# Tuning a nanobody against the sulfur reduction protein DsrE

The nanobody covers a mixed surface of helices, strands and loops on the bacterial sulfur reduction protein DsrE, where exposed hydrophobic side chains lie among acidic and basic ones. Everything said here about structures and binding comes from computation, not measurement.

Target sequence: MLNDQKKLGLMVSVSPDKPGFAQALTQAEKALANGDKVYLYCIDDAVEGLSDSRLIKLKSNGLNLFGCAYSVRQRKLPLNDSAIFTGLSVLSDIMADTDRFESFN

Starting nanobody: EVQLVESGGGLVQPGGSLTLSCAASGFTGRINFMAWYRQAPGKKRELVAGITDDDEPLYADSVKGRFTISRDNAKNSVYLQMNSLRAEDTAVYYCAARSVLLSSSIDGVDYWGQGTLVTVSS

The predicted pose of the binder on its target:
Amino acid sequence: MLNDQKKLGLMVSVSPDKPGFAQALTQAEKALANGDKVYLYCIDDAVEGLSDSRLIKLKSNGLNLFGCAYSVRQRKLPLNDSAIFTGLSVLSDIMADTDRFESFN
Amino acid sequence: EVQLVESGGGLVQPGGSLTLSCAASGFTGRINFMAWYRQAPGKKRELVAGITDDDEPLYADSVKGRFTISRDNAKNSVYLQMNSLRAEDTAVYYCAARSVLLSSSIDGVDYWGQGTLVTVSS
């Protein structure tokens, strides 16, 4: 089995109470445990989960967490330090440069 | 080598205005997010305002309507226009930049300036 580090990109667009959000976090947790680099981008309703304790725990375990700045502003969410806030340029980079990319809507 | 150089701090009376500036140099890729943080004596450093590389601004509730962040991509510079200043705005203000280089082993690296002092006092 190859012992190289894979890069997993995940995009989540649903709020933290939806199955898709939990499914994305399960994929992130599994990949982090396997030694992969994991990039998770929250867009639309998923930005409500940037303060979710499950995501904060994954970030402490090495998850690269991103939030759509536009989605945060439109929802008037409190500003915090939980994620790197970006536009779509980082999402585009994640899609192009990871070994696998999955979206959870 | 990445450098962030702040300027524009000083002493100002309540109700006054200041413009903070930060020039970034040494970046070889996209600067995905530029921001201003502040730290008052005895308090935790807090994010005040940030702006993405598509010019999407974000503000802390405590400064909404009084502060305006803007970015000049041609100069790799970020600005904080601070109006209606209050004693509570007294802090050291730090410029920060975040760059994500997915092709590199260094991801999510935060770069910090040395800070510029803003004192709001009568």
């Amino acid at each position: 089995m190859l012992n190289d580090q894979k890069k997993l990109g995940l995009m989540v667009s649903v709020s933290p109470d939806k199955p898709g959000f939990a499914q994305a976090l399960t994929q992130a947790e599994k990949a982090l445990a396997n030694g992969d680099k994991v990039y998770l981008y929250c867009i639309d309703d998923a930005v409500e989960g940037l303060s979710d304790s499950r995501l904060i725990k994954l970030k402490s375990n090495g998850l690269n967490l991103f939030g759509c700045a536009y989605s945060v502003r439109q929802r008037k969410l409190p500003l915090n330090d939980s994620a790197i806030f970006t536009g779509l340029s980082v999402l585009s980079d994640i899609m192009a440069d990871t070994d696998r990319f999955e979206s959870f809507n | 080598e990445v450098q962030l150089v702040e300027s524009g701090g000083g002493l100002v009376q309540p109700g006054g205005s200041l413009t903070l500036s930060c020039a970034a140099s040494g970046f070889t890729g996209r600067i995905n997010f530029m921001a201003w943080y502040r730290q008052a004596p005895g308090k935790k450093r807090e994010l005040v305002a940030g702006i993405t590389d598509d010019d999407e601004p974000l503000y802390a509730d405590s400064v909404k309507g009084r502060f305006t962040i803007s970015r000049d991509n041609a100069k790799n510079s970020v600005y904080l226009q601070m109006n209606s200043l209050r004693a509570e705005d007294t802090a050291v203000y730090y410029c920060a930049a975040r760059s994500v280089l997915l092709s590199s082993s260094i991801d999510g690296v935060d770069y910090w300036g040395q800070g510029t002092l803003v004192t709001v006092s009568s």

Each mutant is built on and compared with the baseline, the best design so far. Mutations are always in the nanobody, whose binding loops are CDR1, CDR2 and CDR3.

## 1. Positions 53, 58 and 59

Changing Asp53 to Ser, Leu58 to Trp and Tyr59 to Trp in CDR2 is predicted to diminish binding sharply. In the baseline, Asp53 hydrogen-bonds to target Ser89, and Leu58 nestles among target Ala69, Val72, Arg73, Leu79 and Phe85. Tryptophan may be too big for that pocket, but the mutant cannot be placed reliably enough to tell.

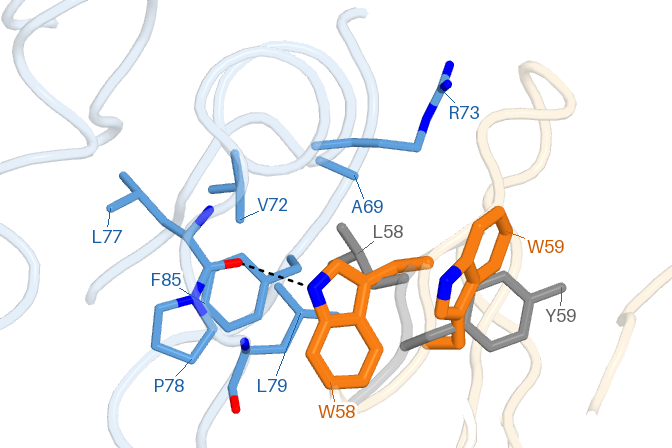
Leu58 to Trp and Tyr59 to Trp, with old side chains gray, new ones orange and target residues, including Val72, Leu79 and Phe85, blue. Each close-up shows one of several predicted models, with close polar atoms joined by dashes; the discussion ignores those that don't recur across predictions.

## 2. Positions 54, 56 and 102

Predicted affinity falls steeply with Asp54 to Thr, Glu56 to Lys and Leu102 to Val. No trustworthy complex emerges, leaving only the old contacts as clues. Glu56 forms a salt bridge with target Arg73, which lysine would probably repel. In CDR3, Leu102 lies against target Tyr39, Asp93, Ile94 and Asp97, a patch that valine may struggle to span.

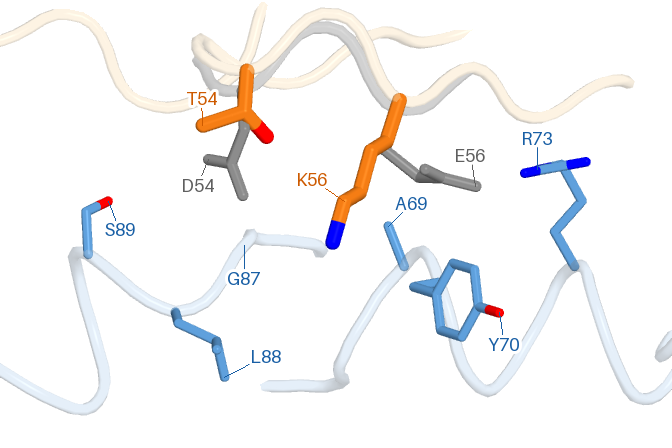
Glu56 to Lys and Asp54 to Thr, overlaid on the baseline pose near target Tyr70, Arg73 and Ser89.

## 3. Positions 53, 57 and 98

With Asp53 to Ser, Pro57 to Trp and Arg98 to Asn, predicted affinity falls. Ser53 loses the hydrogen bond to target Ser89. Asn98 still touches target Ile84 but gives up the salt bridge to Asp81 and the bond to Ala83's backbone. New hydrogen bonds from Trp57 to target Arg73 and from Asp54 to target Ser89 apparently do not compensate.

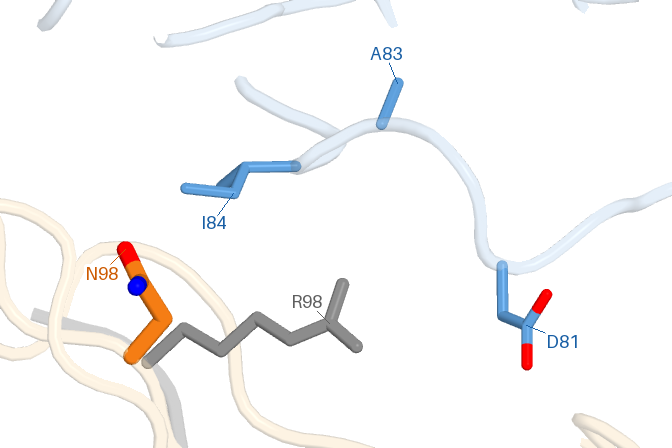
Arg98 to Asn beside target Asp81, Ala83 and Ile84.

## 4. Positions 30, 57 and 58

Arg30 to Phe, Pro57 to Ala and Leu58 to Phe together are predicted to diminish binding greatly. The mutant's placement is uncertain. Phenylalanine cannot keep the salt bridge from Arg30, in CDR1, to target Asp93, and a flat ring may fit poorly where the branched Leu58 sits.

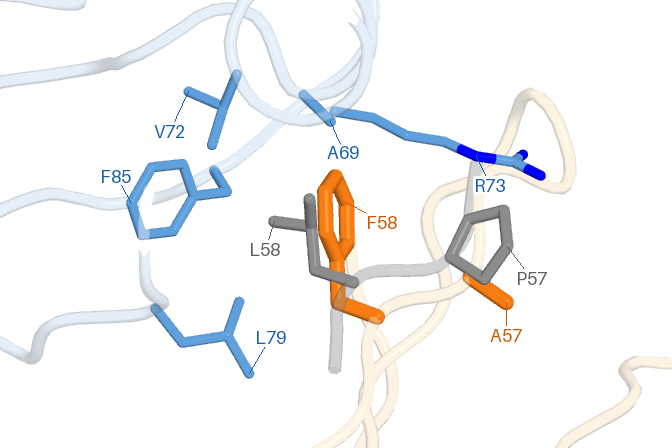
Leu58 to Phe and Pro57 to Ala near target Val72, Arg73 and Phe85.

## 5. Positions 54, 58 and 104

This mutant carries Asp54 to Thr, Leu58 to Met and Ser104 to Thr, and its predicted affinity falls. Met58 keeps most of leucine's contacts, but both it and nanobody Glu56 stop packing against target Arg73. The other two positions only graze the target to begin with, so a poorer fit at 58 is a reasonable guess.

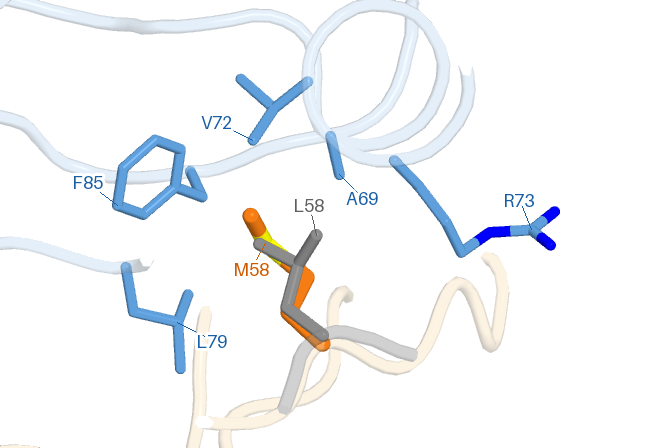
Leu58 to Met among target Ala69, Val72, Arg73, Leu79 and Phe85.

## 6. Positions 52 and 108

Pairing Thr52 to Ser with Gly108 to Pro is predicted to boost binding. Ser52 keeps the CDR2 contact with target Thr86. Pro108 rests against target Ile84, which glycine hardly reaches, and may also stiffen CDR3.

Elsewhere, framework Leu47 gains contacts with target Asp81 and Asn80, and nanobody Asp53 bonds to the backbone of target Gly87, although Arg98 loses its bond to target Ala83. Either mutation could be responsible, and both enter the baseline.

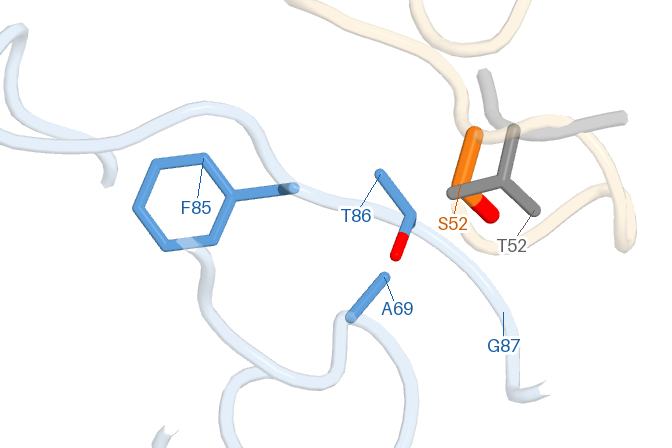
Thr52 to Ser beside target Phe85, Thr86 and Gly87.

## 7. Positions 50, 104 and 107

A large fall in predicted affinity follows Gly50 to Phe, Ser104 to Asn and Asp107 to Thr. Phe50 reaches target Leu79 and Phe85, but framework Tyr37 and Leu47 lose their packing against target Asp81, as though the ring props the surfaces apart. CDR3 also loses Ser104's backbone bond to target Lys7 and Asp107's links to target Lys37 and Tyr39.

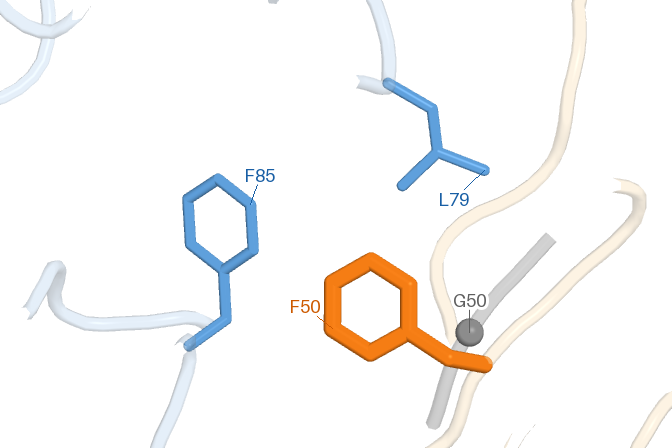
Gly50 to Phe next to target Leu79 and Phe85.

## 8. Positions 59 and 106

Mutating Tyr59 to Leu and Ile106 to Tyr is predicted to diminish binding. Position 59 loses a backbone-to-backbone hydrogen bond with target Leu79. Ile106 sits against target Tyr39, Ile94 and Asp97 in this baseline, whereas the larger, more polar tyrosine finds no lasting contact.

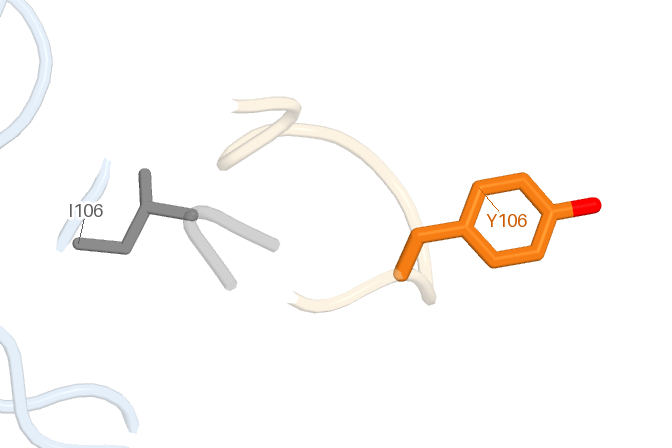
Ile106 to Tyr, with the old nanobody overlaid on the new pose and no target residue near enough to draw.

## 9. Positions 58 and 98

Predicted affinity falls heavily for Leu58 to Trp with Arg98 to Met. The new contacts are unknown because the model settles on no dependable arrangement. Methionine could plausibly keep Arg98's contact with target Ile84, so crowding in the Leu58 pocket seems the likelier cause.

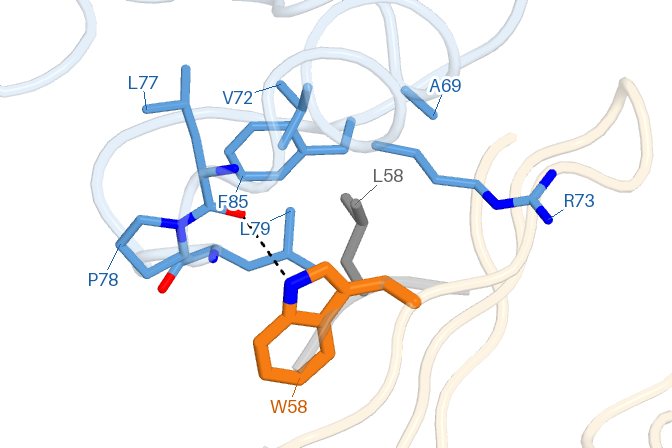
Leu58 to Trp amid target Val72, Arg73, Leu79 and Phe85.

## 10. Positions 33, 56 and 110

With Phe33 to Met, Glu56 to Thr and Asp110 to Pro, predicted affinity rises. The flexible Met33 in CDR1 touches target Ile84 as well as Phe85. Thr56 trades the salt bridge with target Arg73 for packing against it, keeping Ala69 and losing Tyr70. Position 110 makes no stable contact before or after, so any effect there is presumably indirect. All three are carried forward.

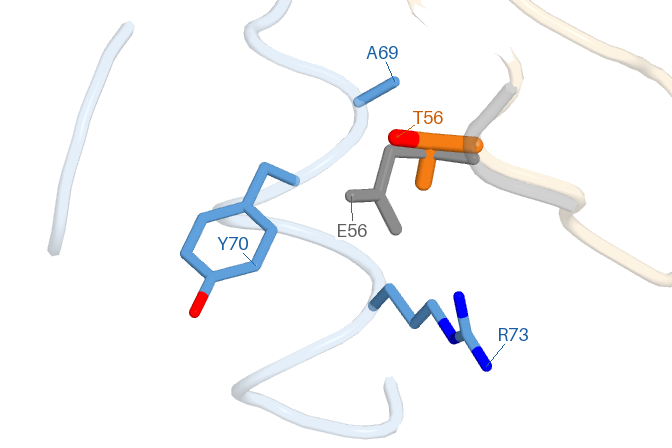
Glu56 to Thr near target Ala69, Tyr70 and Arg73.

## 11. Positions 32, 56 and 98

Asn32 to Asp, Thr56 to Glu and Arg98 to Phe leave predicted affinity about level, so the baseline stays. Positions 32 and 98 keep their respective contacts with target Val90 and Ile84. Glu56 restores the salt bridge to target Arg73 and Asp107 gains a bond to target Asn64, while Asp53 loses its bond to target Ser89. These effects may cancel.

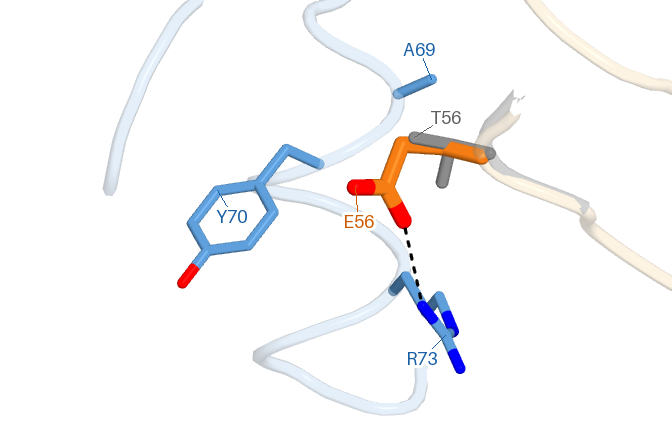
Thr56 to Glu near target Ala69, Tyr70 and Arg73.

## 12. Positions 58 and 98

Combining Leu58 to Gln with Arg98 to Phe is predicted to diminish binding severely. Gln58 retains only target Phe85 from the pocket, and neighboring Tyr59 loses its backbone bond to target Leu79. Phe98 still meets target Ile84 and appears tolerated in mutant 11, which points to the polar glutamine as a poor match for a greasy site.

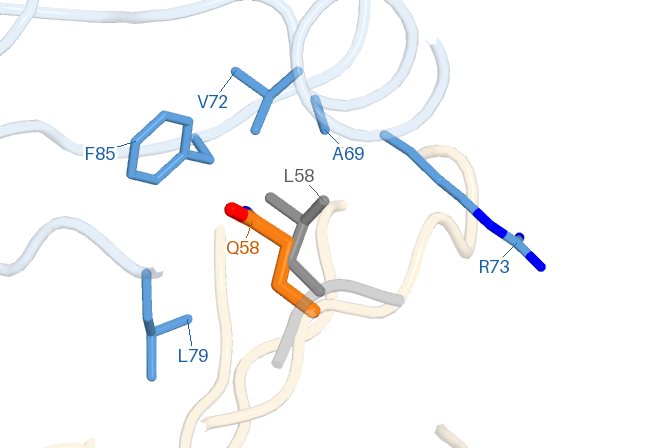
Leu58 to Gln among target Ala69, Val72, Leu79 and Phe85.

## 13. Positions 98, 101 and 103

Changing Arg98 to Tyr, Leu101 to Lys and Ser103 to Arg in CDR3 is predicted to boost binding. Arg103 forms a salt bridge with target Asp97, where the short serine has no regular partner. Tyr98 preserves the contact with target Ile84, and position 101 stays off the target. Nanobody Ser105 and Asp107 add hydrogen bonds to target Lys37 and Asn64, respectively. The new charge pair is an appealing explanation, though it is not tested alone. All three join the baseline.

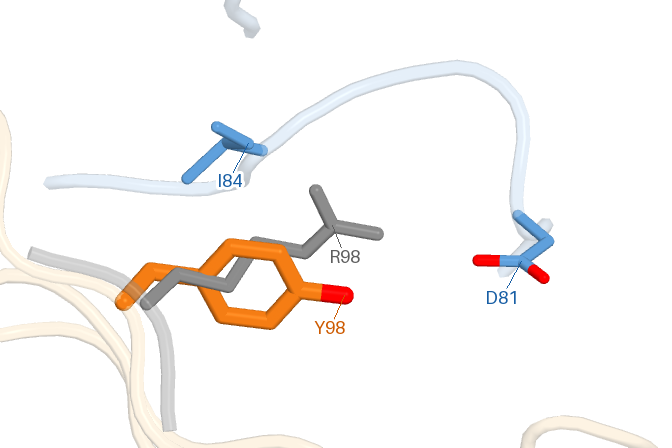
Arg98 to Tyr beside target Asp81 and Ile84.

## 14. Positions 57, 102 and 107

Predicted affinity hardly moves with Pro57 to Ala, Leu102 to Ile and Asp107 to Glu, and none is kept. Ile102 reproduces leucine's contacts, and Glu107 holds the salt bridge to target Lys37. Preserving that chemistry seems sufficient, even though Glu107 lets go of target Asn64 and Ala57 only brushes target Arg73.

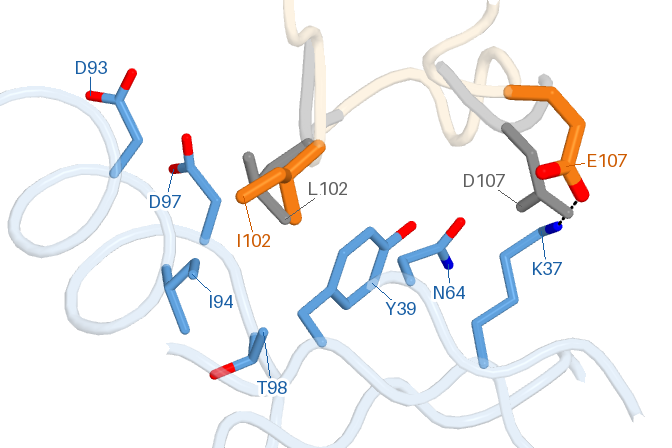
Leu102 to Ile and Asp107 to Glu near target Lys37, Tyr39, Asn64 and Ile94.

## 15. Positions 52, 53 and 56

Ser52 to Pro, Asp53 to Glu and Thr56 to Val are together predicted to diminish binding. Pro52 adds contact with target Ala69, and Val56 packs as threonine does. Glu53, however, loses the hydrogen bonds to target Gly87 and Ser89. Its extra length may misplace the carboxylate, or proline may distort the loop.

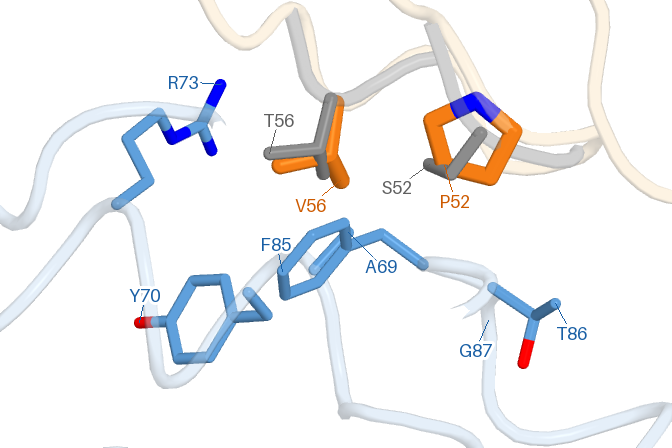
Ser52 to Pro and Thr56 to Val near target Ala69, Arg73 and Thr86.

## 16. Positions 52, 58 and 98

For Ser52 to Arg, Leu58 to Tyr and Tyr98 to Glu, predicted affinity falls a long way. There is no credible bound model to inspect. Larger residues may crowd both target Thr86 and the Leu58 pocket, while Glu98 would put negative charge near target Asp81.

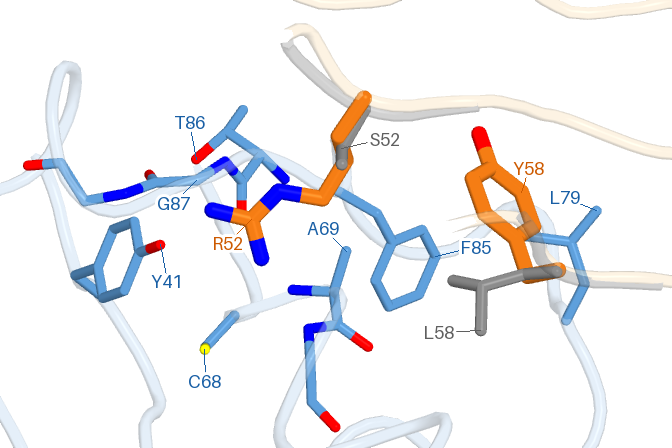
Leu58 to Tyr and Ser52 to Arg, overlaid on the baseline pose near target Ala69, Leu79, Phe85 and Thr86.

## 17. Positions 30, 100 and 107

Introducing Arg30 to His, Val100 to Leu and Asp107 to His makes predicted affinity fall. Each position gives something up. His30 loses the hydrogen bond to target Ser89, Leu100 keeps target Phe66 but not Val90, and His107, lacking a negative charge, no longer engages target Lys37 or Asn64.

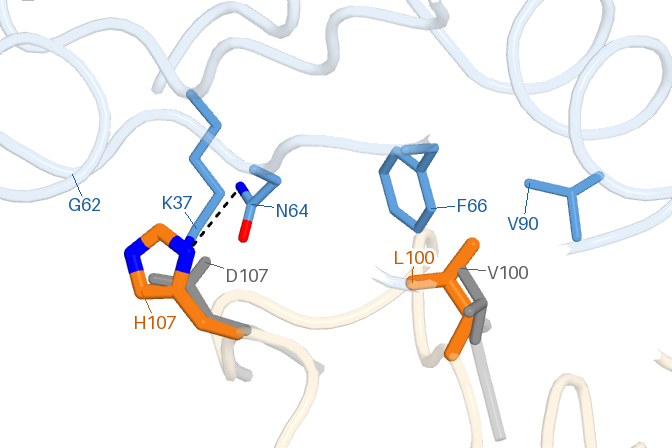
Val100 to Leu and Asp107 to His near target Lys37, Asn64, Phe66 and Val90.

## 18. Positions 32 and 52

Asn32 to Ile plus Ser52 to Met is predicted to diminish binding substantially. Both side chains actually touch more of the target, with Ile32 adding Ile84 and Thr86, and Met52 adding Ala69 and Phe85. Yet nanobody Met33 loses target Ile84 and Phe85, and framework Tyr37 stops packing against target Asp81. The new contacts seem to displace more useful ones.

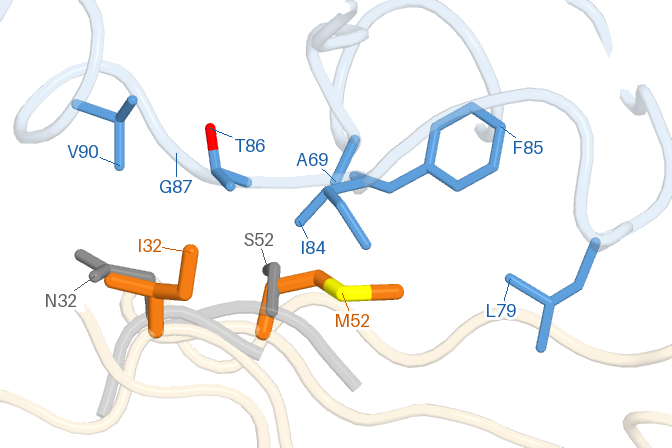
Ser52 to Met and Asn32 to Ile near target Ile84, Phe85, Thr86 and Val90.

## 19. Positions 32, 52 and 57

With Asn32 to Thr, Ser52 to Tyr and Pro57 to Gln, predicted affinity falls sharply. Thr32 keeps target Val90, while Gln57 only skims target Arg73. Tyr52 spreads onto target Ala69 and Phe85, nanobody Met33 again loses its contacts, and framework Tyr37 loses its hydrogen bond to target Asp81. The resemblance to mutant 18 suggests that bulk at 52 is the shared problem.

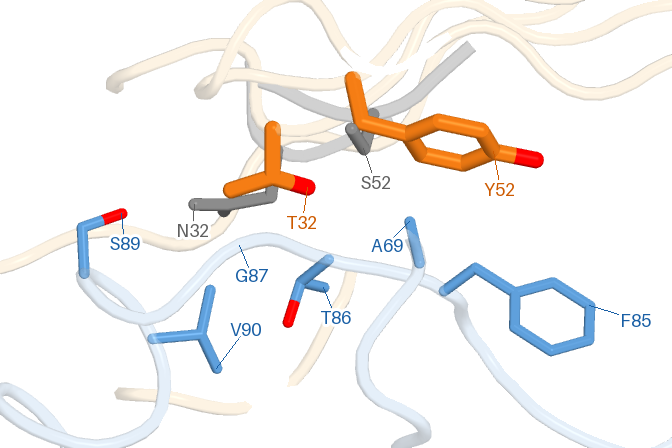
Ser52 to Tyr and Asn32 to Thr near target Ala69, Phe85, Thr86 and Val90.

## What the predictions favor

The best design is mutant 13, with predicted binding far stronger than the starting nanobody's. It carries Phe33 to Met, Thr52 to Ser, Glu56 to Thr, Arg98 to Tyr, Leu101 to Lys, Ser103 to Arg, Gly108 to Pro and Asp110 to Pro, and its interface is modelled with confidence.

Final sequence: EVQLVESGGGLVQPGGSLTLSCAASGFTGRINMMAWYRQAPGKKRELVAGISDDDTPLYADSVKGRFTISRDNAKNSVYLQMNSLRAEDTAVYYCAAYSVKLRSSIDPVPYWGQGTLVTVSS

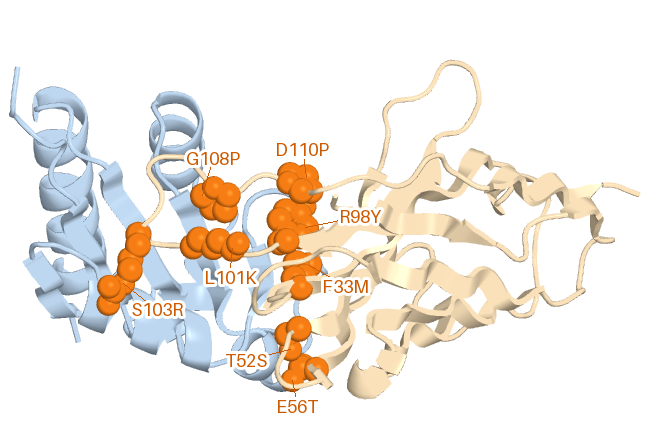
The final complex, with the target pale blue, the nanobody pale orange and mutated side chains as orange spheres.

Because the mutations come in groups, preferences at single positions are inferences. The clearest is for leucine at 58, in the pocket around target Val72, Leu79 and Phe85, since every mutant that replaces it has lower predicted affinity. The predictions also favor a small serine at 52, packing around target Ile84 from Met33, Tyr98 and Pro108, and leucine or isoleucine at 102 against target Tyr39 and Ile94.

Around these hydrophobic contacts, they favor aspartate at 53 for target Gly87 and Ser89, an acidic residue at 107 for target Lys37, and arginine at 103 for target Asp97. Framework Tyr37 and Leu47 are best left seated against target Asp81, while salt bridges from 56 and 98 appear dispensable.

The models argue against aromatic or polar residues at 58, bulk at 50 or 52, and probably positive charge at 56. A larger side chain that touches more of DsrE tends to be a poor trade when it lifts its neighbors off the surface.